# Mutations in a minibinder against a four helix bundle protein

The target was a four helix bundle protein with this sequence: MEKIMKIKSYKDLNIWKRSIVVVKDIYKITKNFPKEEIYGLTSQLRKSAVSIPSNIAEGFARFYNKEYRKFLFISLGSCAELSTQIIIALRLGYLESKEADRLLNKIDEISKMTMSLIKRLNILSND

Starting binder: NKQELRRILIIILEQNPEAAELIKKAIESGNVDELKKEATKNVDPDLKEMIEEVFDAIKEAKAQ

In silico complex, binder last:
């Protein structure tokens, strides 16, 4: 008698789960941005936010830890890009300070967790 | 099988840094059974199963 093995996926990673929440938050707050920003800052924020979990998931699907570290670094770059875009939105008056701080804190936590995972991936291979 | 073990290890590395350090010690030393007990203390059942699978793989590899 054989039990069905649990399938492990990027969806089991806390960095992925937290980044999905950030994507949802970004789509919510950008609904209230000025309409002239639809193809400007609104689009840029949403693209940067979606890139974070997308690269976490894509790297997890790769066979080699060297490739995964590469995709995790891309996710970190997107975190920095999104943080900068949130600060710009705050300075333009599109966001309240409390709302911007909440988002920046969430992104900072994802960045720290992602960097920690990058450092620990050396345990898995000679990469 | 090898890729599944790798995926399990990535999840452990991300969710429980203490267990990840004990796995590293087990790779570098011969104290696999003792480190396995320490790494599985006070962890939820899903994470415990994943950690035990990694330690069992380490023990098998050292026996070869």
């Amino acid at each position: 008698m054989e039990k069905i093995m649990k399938i492990k996926s990027y969806k089991d990673l806390n960095i992925w789960k937290r980044s999905i929440v950030v994507v949802k938050d970004i789509y919510k707050i950008t609904k209230n941005f000025p309409k002239e920003e639809i193809y400007g800052l609104t689009s840029q924020l949403r693209k940067s936010a979606v890139s974070i979990p997308s690269n976490i998931a894509e790297g997890f699907a790769r066979f080699y830890n060297k490739e995964y570290r590469k995709f995790l670094f891309i996710s970190l770059g997107s975190c920095a890009e999104l943080s900068t875009q949130i600060i710009i939105a705050l300075r333009l008056g599109y966001l309240e300070s409390k709302e911007a701080d909440r988002l920046l804190n969430k992104i900072d936590e994802i960045s720290k967790m992602t960097m920690s995972l990058i450092k620990r991936l050396n345990i898995l291979s000679n990469d | 099988n090898k890729q599944e073990l790798r995926r399990i290890l990535i999840i452990i590395l991300e969710q429980n840094p203490e267990a990840a350090e004990l796995i590293k010690k087990a790779i570098e030393s011969g104290n696999v059974d003792e480190l396995k007990k320490e790494a599985t203390k006070n962890v939820d059942p899903d994470l415990k199963e994943m950690i035990e699978e990694v330690f069992d793989a380490i023990k098998e590899a050292k026996a070869q």

Every structure and effect reported here was computed by prediction rather than measured.

## 1. Glu14Val

The binder mutation Glu14Val came out far behind in the prediction, so the starting design remained the template, the best design so far. Glu14, in helix 1, had packed against target Leu13, Asn14 and Leu117 and hydrogen-bonded to the backbone of target Asn14 and Ile15. Valine's short, nonpolar side chain cannot accept hydrogen bonds, which may be why no reliable complex was predicted.

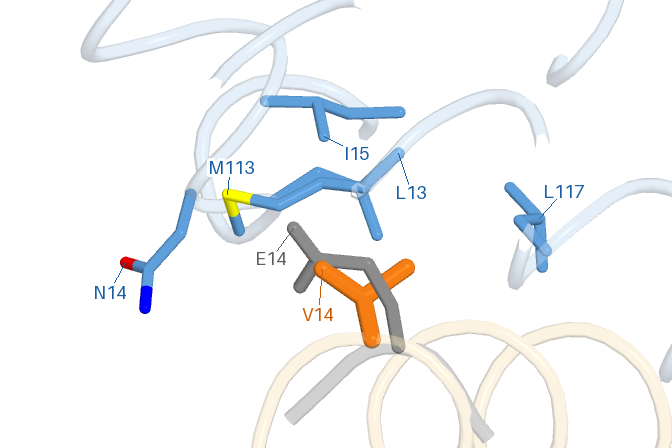
Glu14Val beside target Leu13, Asn14, Ile15 and Leu117, with the old side chain gray, the new one orange and target residues blue. In every panel, a dashed line is a polar contact in that particular model; some don't hold up in repeat predictions, and the text doesn't count them.

## 2. Gln15Tyr and Asp46Gln

Together, Gln15Tyr and Asp46Gln were expected to reduce affinity sharply. In helix 1, Tyr15 kept glutamine's hydrogen bond to the target Asp12 backbone and added bonds to target Asn14 and Lys17. In helix 4, however, Gln46 gave up the salt bridge to target Lys6. Binder Glu14 also lost contact with target Leu117. The losses may have outweighed the new bonds, but neither mutation was tested alone.

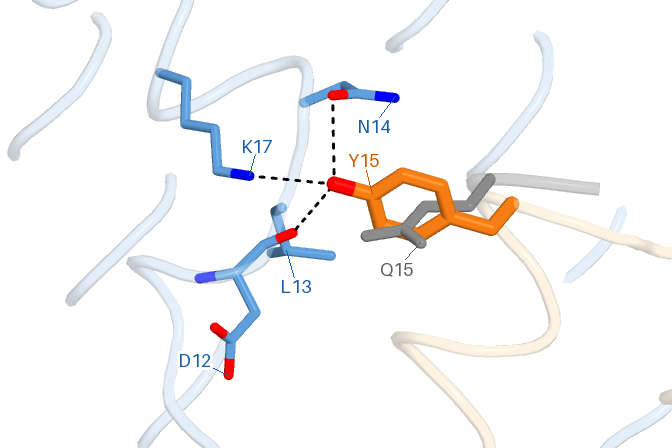
Gln15Tyr with target Asp12, Leu13, Asn14 and Lys17.

## 3. Glu14Tyr

The Glu14Tyr variant was predicted to bind far more weakly and could not be placed on the target with confidence. Despite its hydroxyl, bulky tyrosine probably could not reproduce the carboxylate's hydrogen bonds to the backbone of target Asn14 and Ile15.

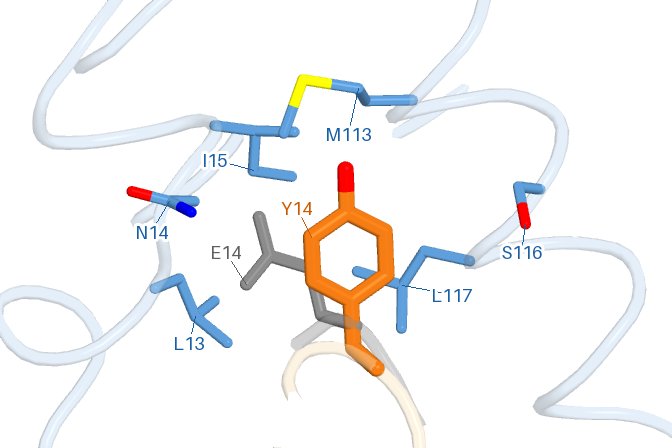
Glu14Tyr among target Leu13, Asn14, Ile15, Met113 and Leu117.

## 4. Arg6Glu and Leu13Arg

Combining Arg6Glu and Leu13Arg in helix 1 gave what was expected to be a much weaker binder. Binder Arg6 had hydrogen-bonded to target Asn65 and the backbone of target Arg62 and Phe63, while binder Leu13 had rested against target Arg120, Leu121 and Leu124. No dependable binding mode emerged. Removing a hydrogen-bond donor, placing a positive charge beside the target's leucines and arginine, or both could have been responsible.

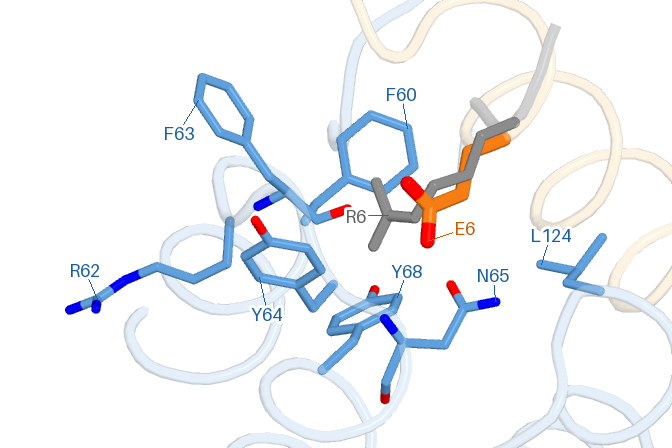
Arg6Glu laid onto the template's pose, near target Arg62, Phe63 and Asn65.

## 5. Pro17Ala and Val54Ile

The variant carrying Pro17Ala and Val54Ile came out ahead in the prediction and became the template. In helix 2, Ala17 only grazed target Arg120, against which proline had packed. Position 54, in helix 4, had no persistent target contact before or after. Binder Asp46 gained a salt bridge to target Lys8, but contacts at the mutated sites did not explain the improvement, and neither mutation could be credited separately.

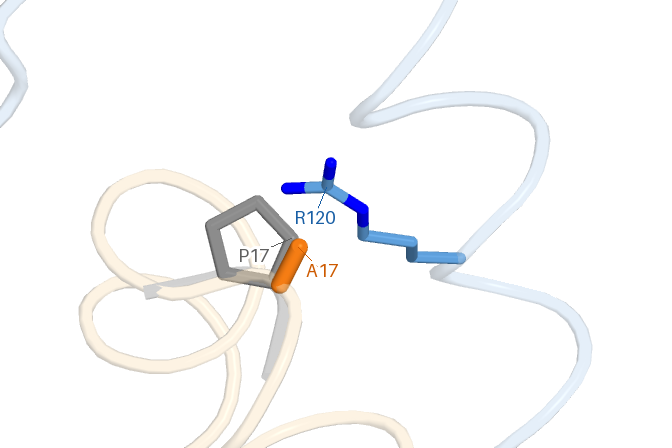
Pro17Ala next to target Arg120.

## 6. Ala20Phe

Ala20Phe was expected to enhance affinity and was carried forward. Alanine in helix 2 had scarcely reached target Arg120 and Ile123, whereas phenylalanine packed against both and against target Leu124. The ring probably covered a largely nonpolar stretch of target helix that a methyl group had left open. Among other shifts, binder Ile10 gained contact with target Leu117, and binder Lys24 replaced binder Leu9 against target Leu124.

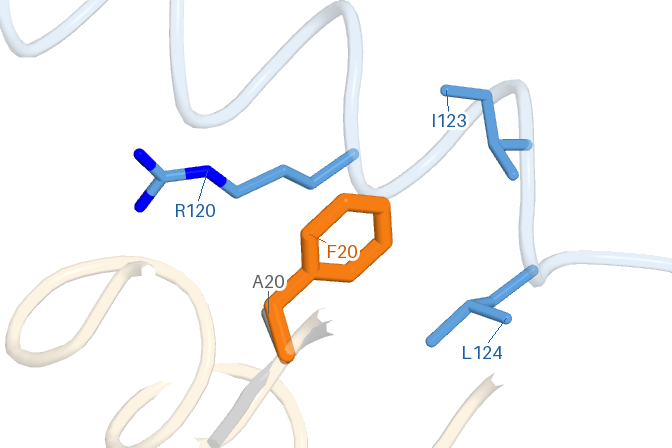
Ala20Phe with target Arg120, Ile123 and Leu124.

## 7. Asn16Val

With Asn16Val, the binder was predicted to bind much more weakly than the new template, and its placement became uncertain. Asn16, in the loop between helices 1 and 2, had only brushed target Arg120, so lost contact was an unlikely cause. Beta-branched valine may have strained the turn that positions these helices.

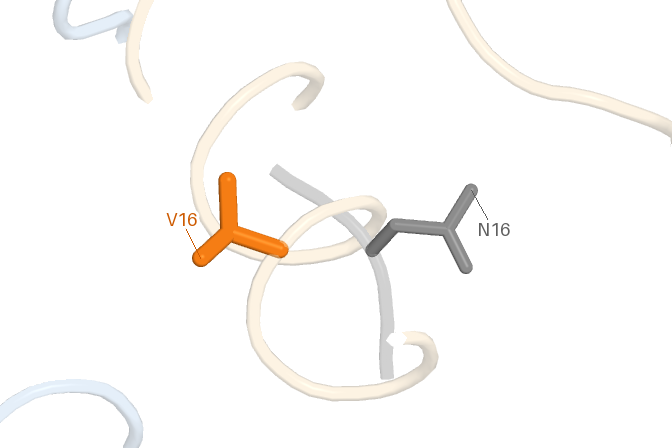
Asn16Val laid onto the template's pose, with no target residue close enough to draw.

## 8. Leu13Tyr

A large reduction in affinity was expected from Leu13Tyr. Tyrosine retained the backbone hydrogen bond to target Arg120 and the packing against target Arg120 and Leu124, but lost leucine's contact with target Leu121. The long, flat side chain apparently fitted this hydrophobic site less well than branched leucine.

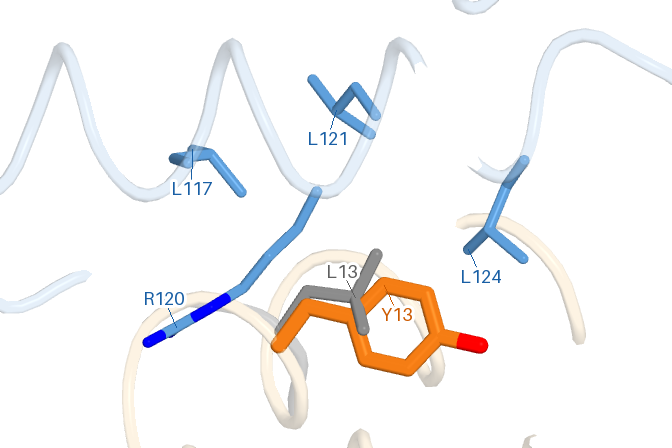
Leu13Tyr among target Leu117, Arg120, Leu121 and Leu124.

## 9. Glu53Asp

Glu53Asp came out about level with the template in the prediction and was not kept. Glutamate in helix 4 had lain against target Met5, while the shorter aspartate made no consistent contact. That interaction therefore seemed to contribute little.

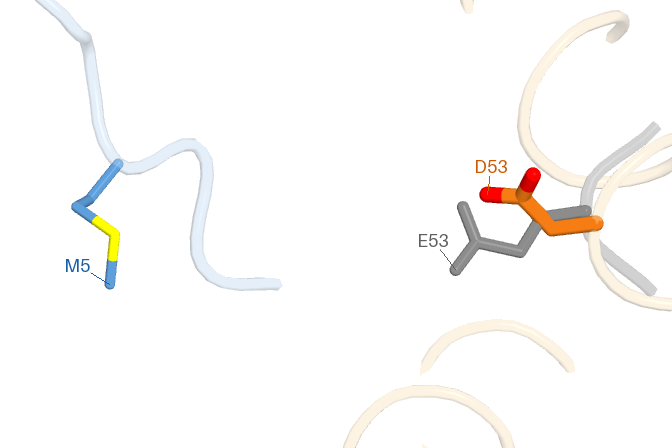
Glu53Asp near target Met5.

## 10. Glu14His

The Glu14His variant was expected to be a far weaker binder. In the template, Glu14 fitted against target Leu13, Asn14, Ile15 and Leu117, but histidine yielded no trustworthy complex. Although imidazole can form hydrogen bonds, it presumably lacked the geometry and negative charge that suited the target backbone here.

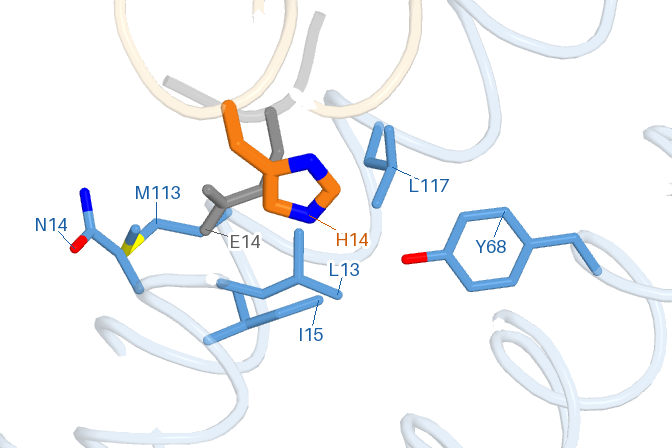
Glu14His with target Leu13, Asn14, Ile15, Tyr68 and Leu117.

## 11. Met50Ile

Met50Ile, in helix 4, fell far behind in the prediction. Methionine had packed against target Lys8, whereas isoleucine met target Ile4 and Ile7. Farther away, binder Ile10 gained target Leu121, but binder Leu13, Glu14 and Lys24 lost target Leu121, Ile15 and Leu124, respectively. Exchanging a flexible side chain for a branched one may thus have shifted packing across the interface.

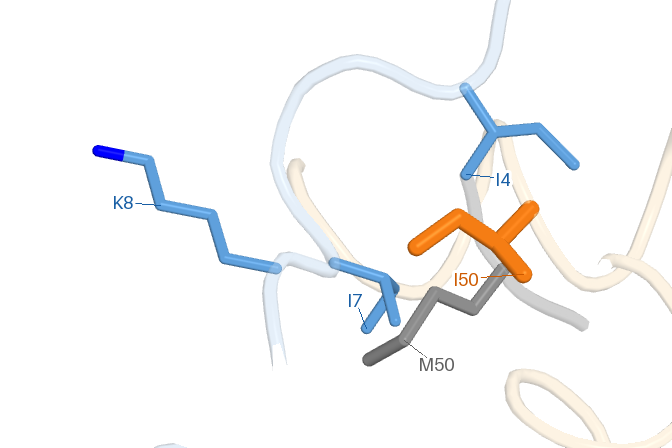
Met50Ile beside target Ile4, Ile7 and Lys8.

## 12. Gln3Val and Glu14Leu

Pairing Gln3Val with Glu14Leu was expected to reduce affinity greatly, and it left the binding mode unresolved. Gln3, early in helix 1, had packed against target Phe63 and hydrogen-bonded to its backbone. Both mutations thus removed side chains that had bonded to the target backbone. Earlier variants suggested that losing Glu14 could have been enough, so the effect of Gln3Val remained unknown.

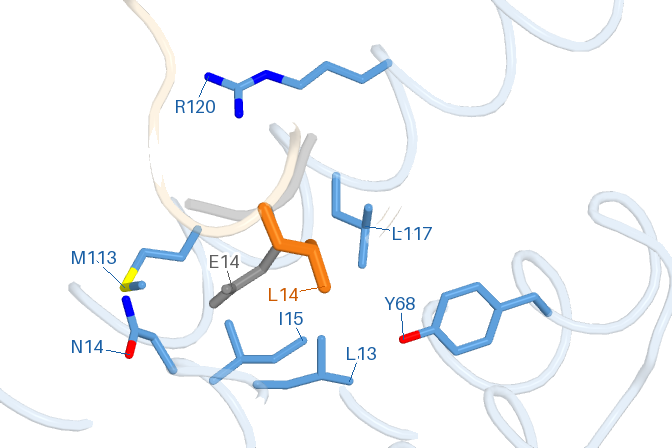
Glu14Leu among target Leu13, Asn14, Ile15, Leu117 and Arg120.

## 13. Asn16Ser

The Asn16Ser variant was predicted to bind more tightly and became the template. Serine, like asparagine, made only glancing contact with target Arg120, so the contacts offered no explanation. Taken with Asn16Val, the result suggested that the loop favored a small polar residue without beta branching, perhaps because it eased the turn.

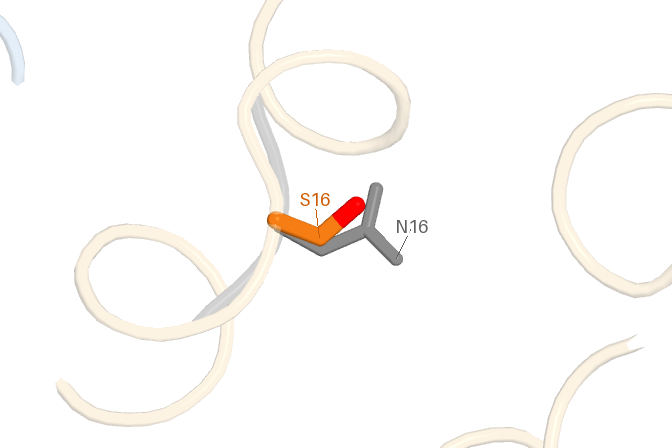
Asn16Ser, with no target residue near enough to be shown.

## 14. Glu14Met

Much weaker binding was predicted for Glu14Met, which had no convincing placement on the target. Methionine roughly matches glutamate in length and flexibility but has no carboxylate. This strengthened the inference that the hydrogen bonds to the backbone of target Asn14 and Ile15 mattered more than simply filling the space.

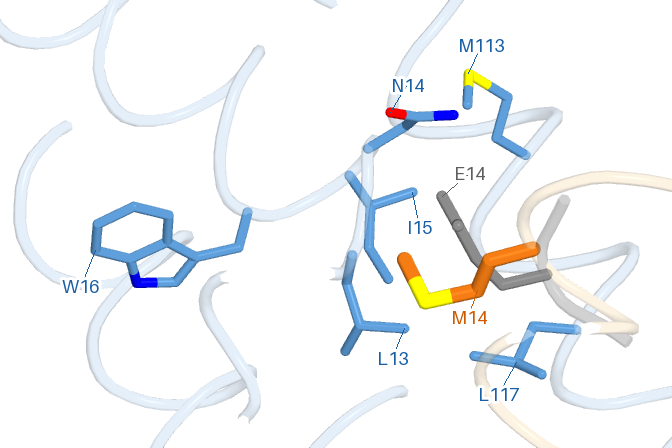
Glu14Met laid onto the template's pose, near target Leu13, Asn14, Ile15 and Trp16.

## 15. Gln15His and Phe20Glu

Gln15His and Phe20Glu together came out far behind in the prediction. His15 lost the hydrogen bond to the target Asp12 backbone. Glu20 formed a salt bridge with target Arg120 but no longer covered target Ile123 and Leu124, and binder Ile10, Leu13 and Glu14 also lost some packing. The charge pair apparently could not offset these losses, although each mutation's share was unknown.

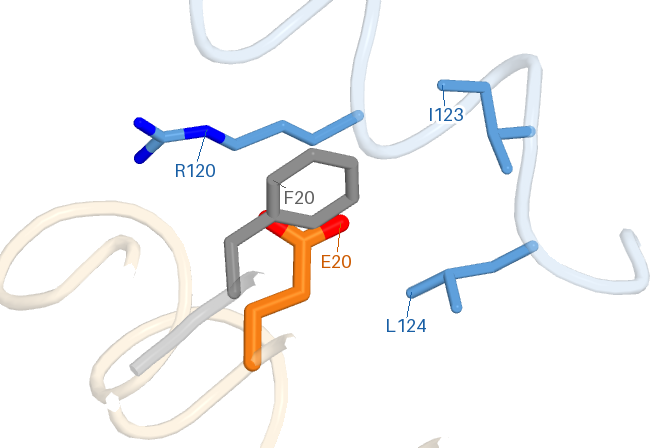
Phe20Glu with target Arg120, Ile123 and Leu124.

## 16. Glu53Lys

Glu53Lys left predicted affinity essentially unchanged, and the template was retained. Lysine lay against target Met5 as glutamate had, and binder Asp46 gained a salt bridge to target Lys8. Since both shortening and charge reversal were tolerated, position 53 appeared peripheral.

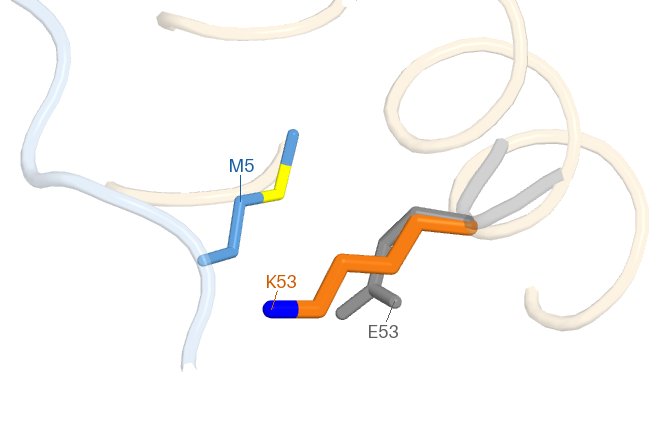
Glu53Lys near target Met5.

## Final design and target preferences

The best design was variant 13, which carried Asn16Ser, Pro17Ala, Ala20Phe and Val54Ile. It had a confidently modelled interface and was expected to be a far stronger binder than the starting design.

Final binder: NKQELRRILIIILEQSAEAFELIKKAIESGNVDELKKEATKNVDPDLKEMIEEIFDAIKEAKAQ

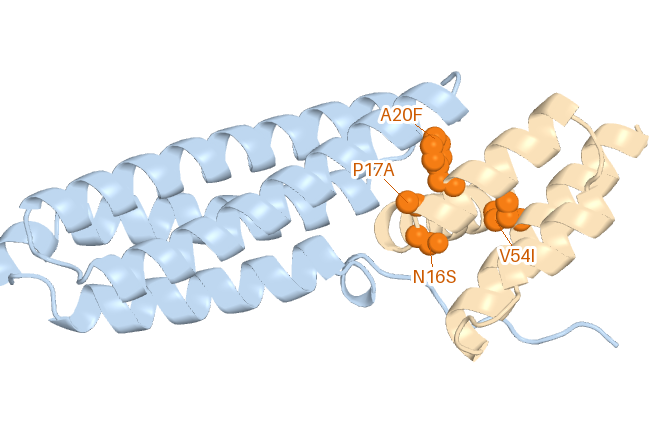
The whole final complex, with the target pale blue, the binder pale orange and side chains that differ from the start as orange spheres.

The predictions favored a binder that combined hydrogen bonds to the target backbone with well-fitted hydrophobic packing. The clearest preference was for glutamate at binder position 14, facing target Asn14 and Ile15: every variant that replaced it fell far behind. Binder Gln3, Arg6 and Gln15 also bonded to the target backbone, but were mutated only alongside other residues. For packing, the predictions favored binder Leu13 against target Leu121 and Leu124, a large nonpolar side chain such as binder Phe20 over target Ile123 and Leu124, and flexible binder Met50 against target Lys8. Binder Arg7, Ile10 and Ile11 covered target Phe60 but were not varied. At the margins, serine was preferred at binder position 16, and position 53 accepted either charge.

The predictions disfavored tyrosine at binder position 13 and the beta-branched residues tried at 16 and 50. They also went against variants that gained new hydrogen bonds or salt bridges while giving up established contacts.